The chemical problem with the outer-membrane lipoprotein carrier protein of Shewanella sp. is to cover a broad hydrophobic surface, much of it on beta strands, while accommodating the polar and charged residues around it. The starting 64-residue minibinder does this mainly with two helices.

Target sequence: DDAKQLRETLNGTESLKADFKQTVTDINKKVIQTGAGVFALAHPNQFYWHLTAPDESQIVADGKDLWIYNPFAEEVVIMDFAEAINASPIALLVHRDDATWSQYSVAKKQDCYEIKPKATDAGISSVNVCFNKGTLNKFNVLDDKGNQSQFDLSNQHSISAADKALFKFVLPENVDVDDQRLKSQ

Starting binder: MKRIRISDSFFRFFYSFYYKSLLRNEGKDEDRYILVDEDGKEAEVTSSFFHQMIFIAFLLALLQ

Predicted starting complex, target first:
């Protein structure tokens, strides 16, 4: 079925780096915010997110630890990666068991999958995930107030040897460090 | 205002990211959501940030 097809497509991604642009529209299709950045991911548990507009922030996961850097606040937060990814608002996207998937409907239309939560209290009406030749291309969120974000990806490629440096966070000078690993444990 | 329940771990992750950024001062024309953790802590976020949360969660799921 369409949900199984989506799960198989997601499982086929070993690594990915891409630029993204976020366009937020209201119920009347008026653009009310934009954003831009870069992300990268690779097995096992390596993640990079760099928002460059409208404000700058970074998330880096090296496979064990997670670093959140906000340059305007001159602060770095350190967390355990596993603890940071527990239980998301869309549990389907984090947990890949049959019981979790039964809480959503999935419908394939051409190169896109529409994912709708069956519960009405999730804050999200639907998510659309689109692929181009098996590679993630677009991601759309429609919330329950009619606001929508389109994430358009470009420059998608696998993680090269040079790209692996993205997953190693280098602590900047003159930042406050909030190490939450000691508090969480 | 709509309240969205999330885990304590997920709340700490995104609260640290959102609260300490200037994004809460941007997007004044955006609707807001309230994120609530298991202990009843609340954070008000813009629609754009809420949608970024969903996208990041999706990307992290690709690592599972």
């Amino acid at each position: 079925d369409d949900a199984k097809q989506l799960r198989e497509t997601l499982n086929g991604t070993e690594s990915l780096k891409a630029d993204f642009k976020q366009t937020v529209t209201d119920i009347n299709k008026k653009v009310i915010q934009t954003g831009a950045g870069v992300f990268a991911l690779a097995h096992p548990n390596q993640f990079y997110w760099h928002l460059t507009a409208p404000d700058e922030s970074q998330i880096v996961a090296d496979g064990k630890d997670l670093w959140i850097y906000n340059p305007f606040a001159e602060e770095v937060v350190i967390m355990d990666f596993a603890e940071a990814i527990n239980a998301s608002p869309i549990a389907l996207l984090v947990h890949r068991d049959d019981a979790t998937w039964s809480q959503y409907s999935v419908a394939k239309k051409q190169d896109c999958y529409e994912i709708k939560p069956k519960a009405t209290d999730a804050g999200i009406s639907s998510v659309n995930v689109c692929f181009n030749k098996g590679t993630l291309n677009k991601f759309n969120v429609l919330d329950d107030k009619g606001n929508q974000s389109q994430f358009d990806l470009s420059n998608q490629h696998s993680i090269s040897a040079a790209d692996k440096a993205l997953f190693k966070f280098v602590l900047p000078e003159n930042v406050d460090v909030d190490d939450q690993r000691l508090k969480s444990q | 205002m709509k309240r969205i329940r999330i885990s304590d771990s997920f709340f700490r992750f995104f609260y640290s990211f959102y609260y300490k950024s200037l994004l809460r001062n941007e997007g004044k024309d955006e609707d807001r959501y309230i994120l609530v953790d298991e202990d009843g802590k609340e954070a008000e976020v813009t629609s754009s940030f809420f949608h970024q949360m969903i996208f990041i969660a999706f990307l992290l799921a690709l690592l599972q």

All structures here, and all judgments of stronger, weaker or unchanged binding, are computed rather than measured. Each design is built on and compared with the best so far, called the template. Swaps always refer to binder residues.

## Design 1: Phe50Leu and Gln64Ser

The predicted binding verdict for Phe50Leu with Gln64Ser is steady, so the template stays. In the second helix, Leu50 keeps target Ile124 but loses Gly123, while the terminal Ser64 gains hydrogen bonds to target Val94 and Arg96. These changes may cancel, or each may matter little.

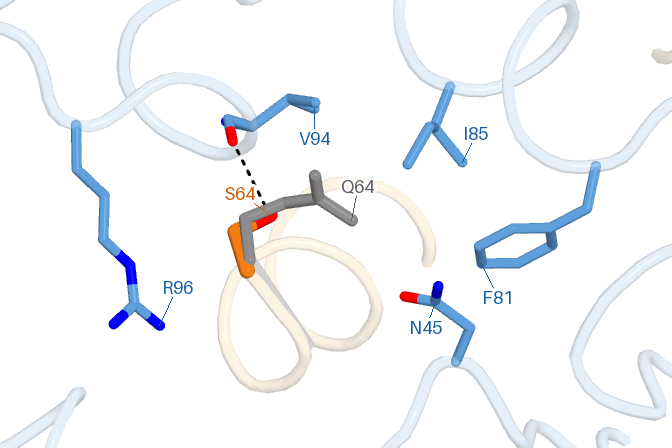
Gln64Ser near target Val94 and Arg96, with the old side chain gray, the new one orange and target residues blue. The close-ups each come from a single predicted structure, whose polar contacts are dashed; the text follows the consensus of the predictions, so the two can differ.

## Design 2: Lys2Leu

On evaluation, Lys2Leu is predicted to help binding slightly, and it joins the template. This loop residue gives up a salt bridge to target Asp144 and a hydrogen bond to the Thr120 backbone, resting against target Lys145 instead. Leucine may suit that lysine's hydrocarbon stem while removing a nearby positive charge.

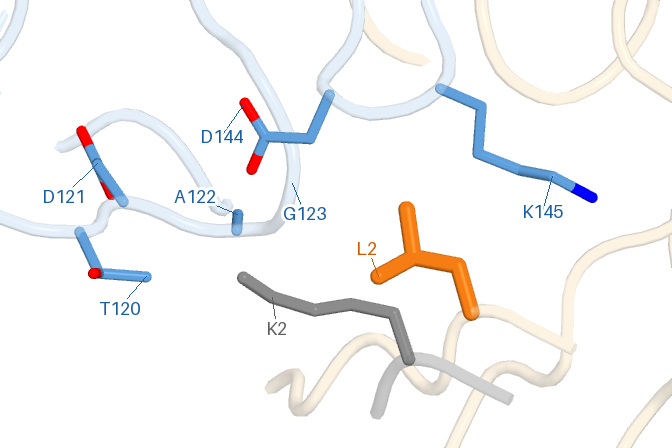
Lys2Leu with target Thr120, Asp144 and Lys145.

## Design 3: Gln52Glu

The screen predicts that Gln52Glu strengthens binding slightly, so it is kept. This second-helix position still touches target Gln22, Leu51 and Phe151, but loses the Gln22 hydrogen bond and the Trp49 contact. Those changes do not explain the gain.

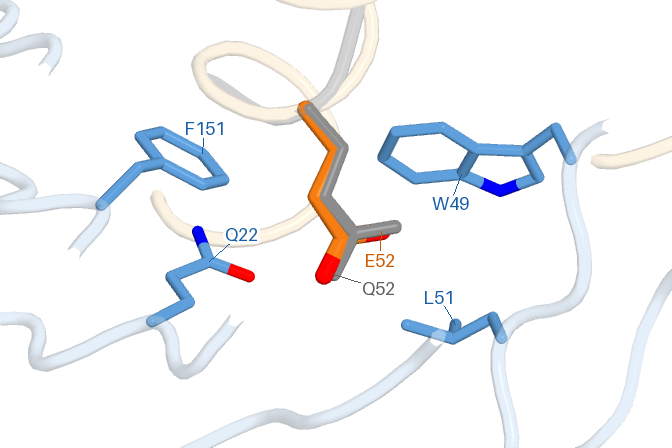
Gln52Glu with target Gln22, Trp49, Leu51 and Phe151.

## Design 4: Lys28His

For Lys28His, the computed verdict is steady binding, and the template is unchanged. The loop lysine only grazes target Gln33, whereas histidine lies against it, apparently to little effect.

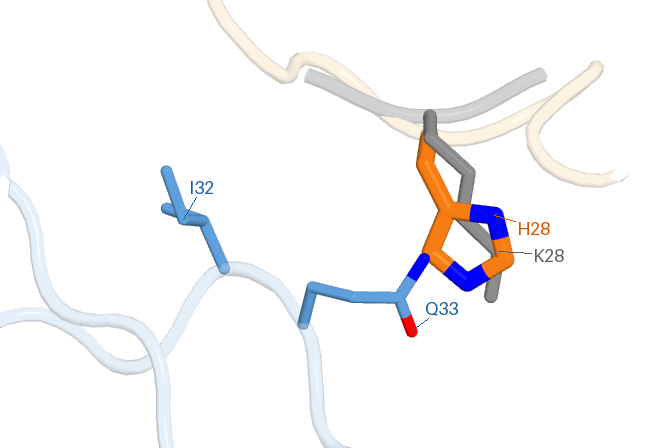
Lys28His beside target Ile32 and Gln33.

## Design 5: Phe13Trp and Glu52Val

Evaluated together, Phe13Trp and Glu52Val hurt predicted binding, and both are dropped. In the first helix, Trp13 trades target Leu66 and Ile68 for Ile59. Val52 trades target Gln22 and Leu51 for Trp49. Either the bulkier ring or the shorter, branched valine could be responsible.

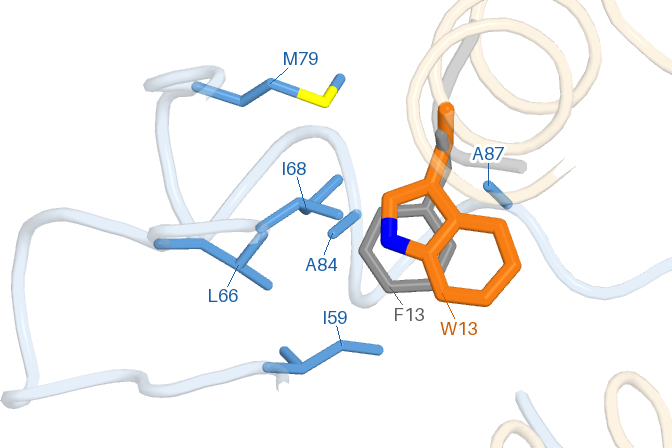
Phe13Trp among target Ile59, Leu66, Ile68 and Met79.

## Design 6: Ser7Pro

In the screen, Ser7Pro is predicted to leave binding about the same, and it is not adopted. The loop serine only brushes target Ala87, while proline settles against Ser88. Binder Phe10 and Phe13 lose some packing, possibly offsetting that contact.

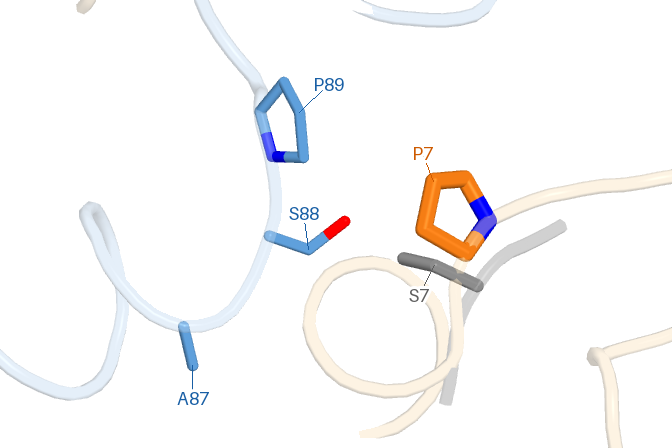
Ser7Pro beside target Ala87, Ser88 and Pro89.

## Design 7: Phe17Tyr, Ser21Lys and Phe50Leu

The verdict on Phe17Tyr, Ser21Lys and Phe50Leu is worse predicted binding, so the template stands. In the first helix, Tyr17 retains its ring contacts and adds hydrogen bonds to target Trp49 and Ser57. Lys21 also bonds to that Ser57, where the old serine had no consistent partner.

Meanwhile Leu50 almost loses target Ile124, and binder Lys20 lets go of target Asp55 and Glu56. No single swap can be blamed, but extra hydrogen bonds evidently do not guarantee a gain.

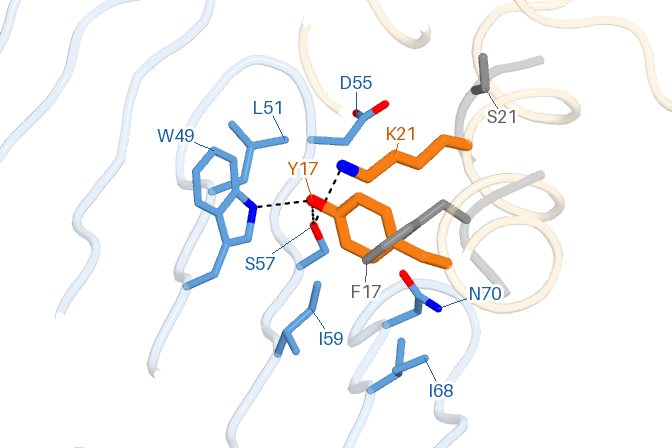
Phe17Tyr and Ser21Lys with target Trp49, Asp55, Ser57 and Ile59.

## Design 8: Phe13Val, Phe17Tyr and Lys20Pro

Assessed as a set, Phe13Val, Phe17Tyr and Lys20Pro help predicted binding slightly, and all three carry forward. Val13 keeps target Met79 and Ala84 but loses Leu66 and Ile68. Tyr17 leaves target Ile68 to pack against and hydrogen-bond with Trp49. Pro20 meets target Asn70 and Ala73, where lysine reached Asp55 and Glu56.

Tyrosine plausibly suits this partly polar patch, and proline may reshape the helix locally, but the credit belongs to the set.

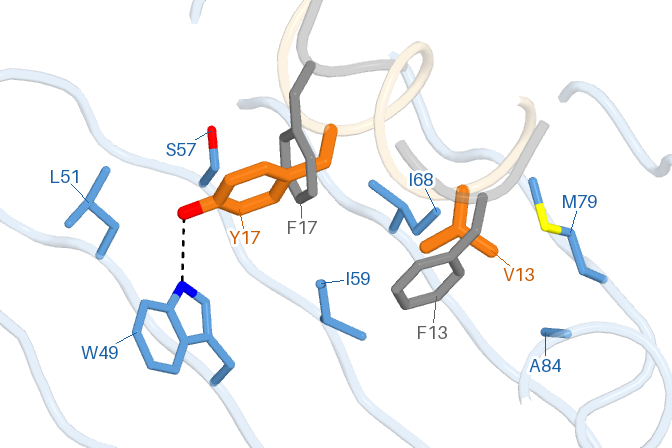
Phe17Tyr and Phe13Val with target Trp49, Ser57, Met79 and Ala84.

## Design 9: Ile56Tyr

The screen predicts that Ile56Tyr weakens binding, so isoleucine stays. Both side chains reach from the second helix to target Phe47 and Trp49, and tyrosine adds Ile59. Its larger ring may crowd this hydrophobic spot, or its hydroxyl may be costly to bury.

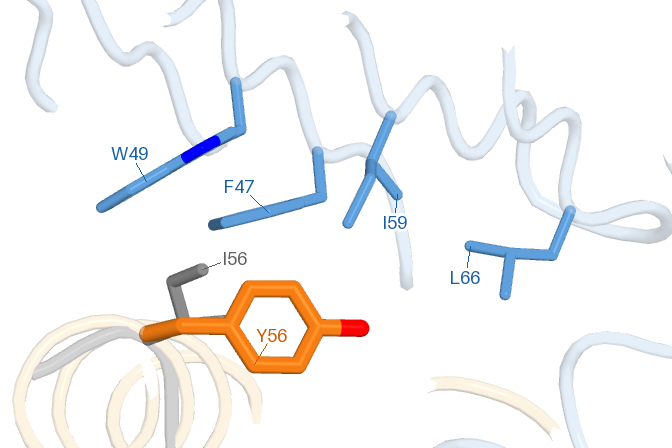
Ile56Tyr with target Phe47, Trp49 and Ile59.

## Design 10: Val13Phe

The modelled verdict for Val13Phe is steady binding, and the template keeps valine. Restoring the ring adds target Ile59, Leu66 and Ile68 to the Met79 and Ala84 contacts. Since this makes little difference, valine probably did not drive the gain in design 8.

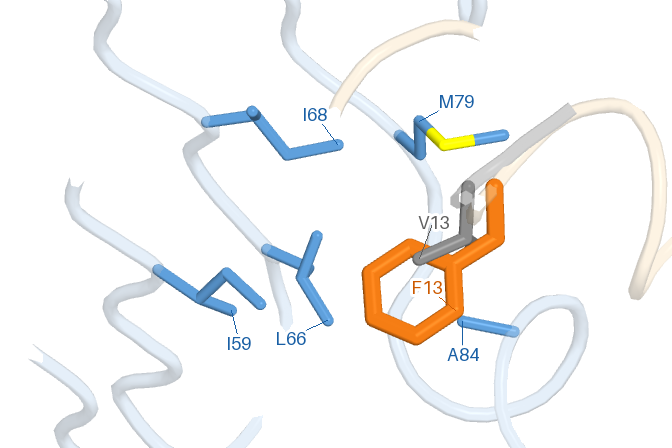
Val13Phe among target Ile59, Leu66, Ile68, Met79 and Ala84.

## Design 11: Ser16Ala and Tyr19Arg

On evaluation, Ser16Ala with Tyr19Arg is expected to help binding slightly, and both first-helix swaps enter the template. Ala16 keeps its contact with target Val77 and its backbone hydrogen bond to Asn70, and adds Ile68. Arg19 forms a salt bridge with target Glu75, where tyrosine had no lasting contact. Alanine favors helices and nonpolar neighbors, and arginine complements the acid, so either could contribute.

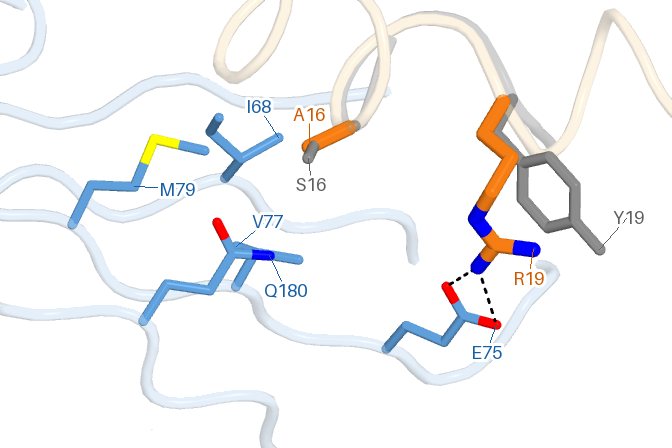
Ser16Ala and Tyr19Arg with target Ile68, Glu75 and Val77.

## Design 12: Ala57Phe

In the screen, Ala57Phe is predicted to leave binding essentially unchanged, so alanine remains. This second-helix position exchanges target Ile90 for Ala87, Ser88 and Pro89. The target loop seems to accommodate the ring without rewarding it.

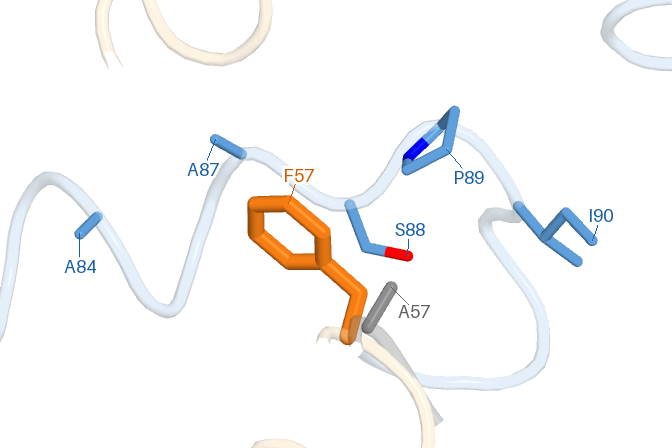
Ala57Phe beside target Ala87, Ser88, Pro89 and Ile90.

## Design 13: Glu52Gln

For Glu52Gln, the predicted binding verdict is steady, and glutamate stays. Glutamine recovers the hydrogen bond to target Gln22 and the Trp49 contact, retaining Leu51 and Phe151. Glutamate's earlier edge therefore looks marginal or dependent on the surrounding sequence.

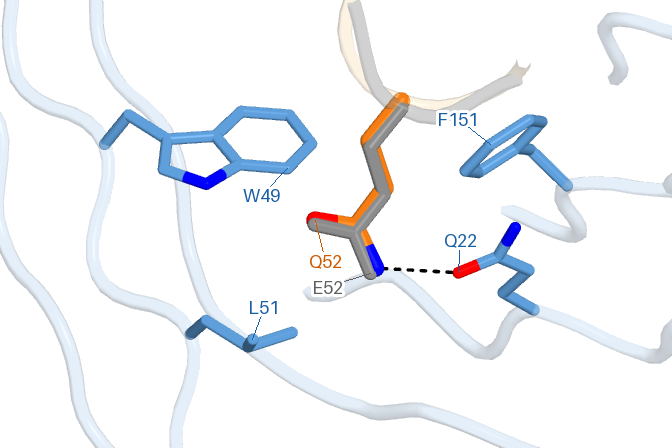
Glu52Gln with target Gln22, Trp49, Leu51 and Phe151.

## Design 14: Leu2Lys and Ile6Val

Evaluated together, Leu2Lys and Ile6Val hurt predicted binding slightly, and neither is kept. Lys2 leaves target Lys145, touches Asp121 and restores the Asp144 salt bridge. Binder loop position 6 has no persistent target contact with either side chain. The result agrees with design 2, though valine may share the blame.

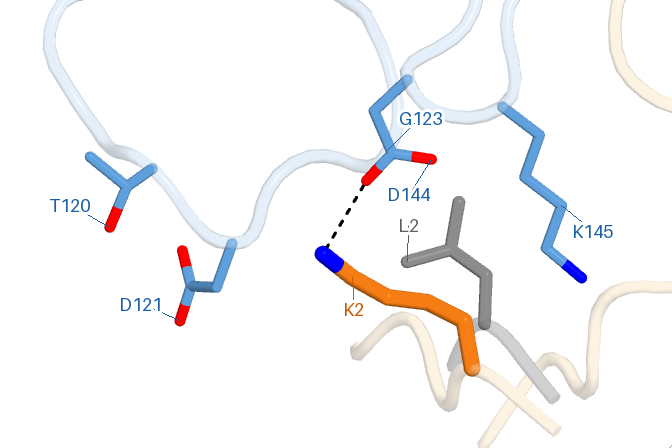
Leu2Lys with target Asp121, Asp144 and Lys145.

## What this target wants

The best overall is design 11, carrying Lys2Leu, Phe13Val, Ser16Ala, Phe17Tyr, Tyr19Arg, Lys20Pro and Gln52Glu. Each step is slight, yet the result is predicted to be far better than the start, with a confidently modelled interface.

Final binder: MLRIRISDSFFRVFYAYYRPSLLRNEGKDEDRYILVDEDGKEAEVTSSFFHEMIFIAFLLALLQ

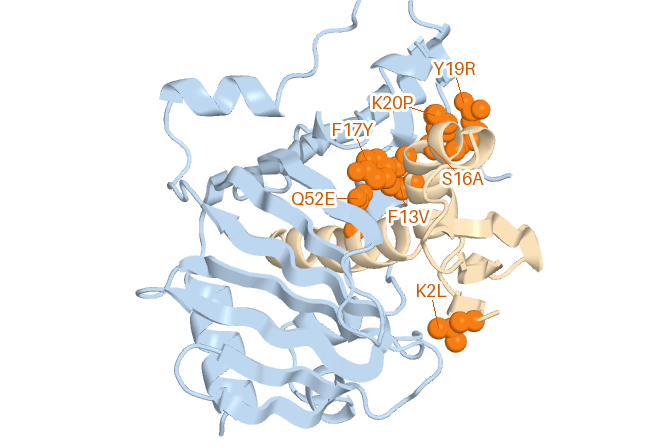
The final complex, with the target pale blue, the binder pale orange and side chains that differ from the start as orange spheres.

The predictions favor a hydrophobic second helix. Binder Ile54, Phe55, Ile56, Phe58 and Leu59 cover target Phe39, Phe47, Trp49 and Phe139, while binder His51 and Tyr33 hydrogen-bond to target Asp143. Of these binder positions only 56 is varied, so the others' importance is inferred from contacts.

Around that core, the models favor leucine at binder position 2, valine or phenylalanine at 13, and glutamate or glutamine at 52. On the binder's first helix, they favor Tyr17 facing target Trp49, accompanied by Pro20, and a small Ala16 together with a positive Arg19 facing target Glu75.

They argue against tyrosine at 56 and, mildly, lysine at 2. The combinations in designs 5 and 7 are also disfavored, with no single culprit identified. Extra bulk at 13 or 57 brings no predicted benefit, even when it touches more of the target.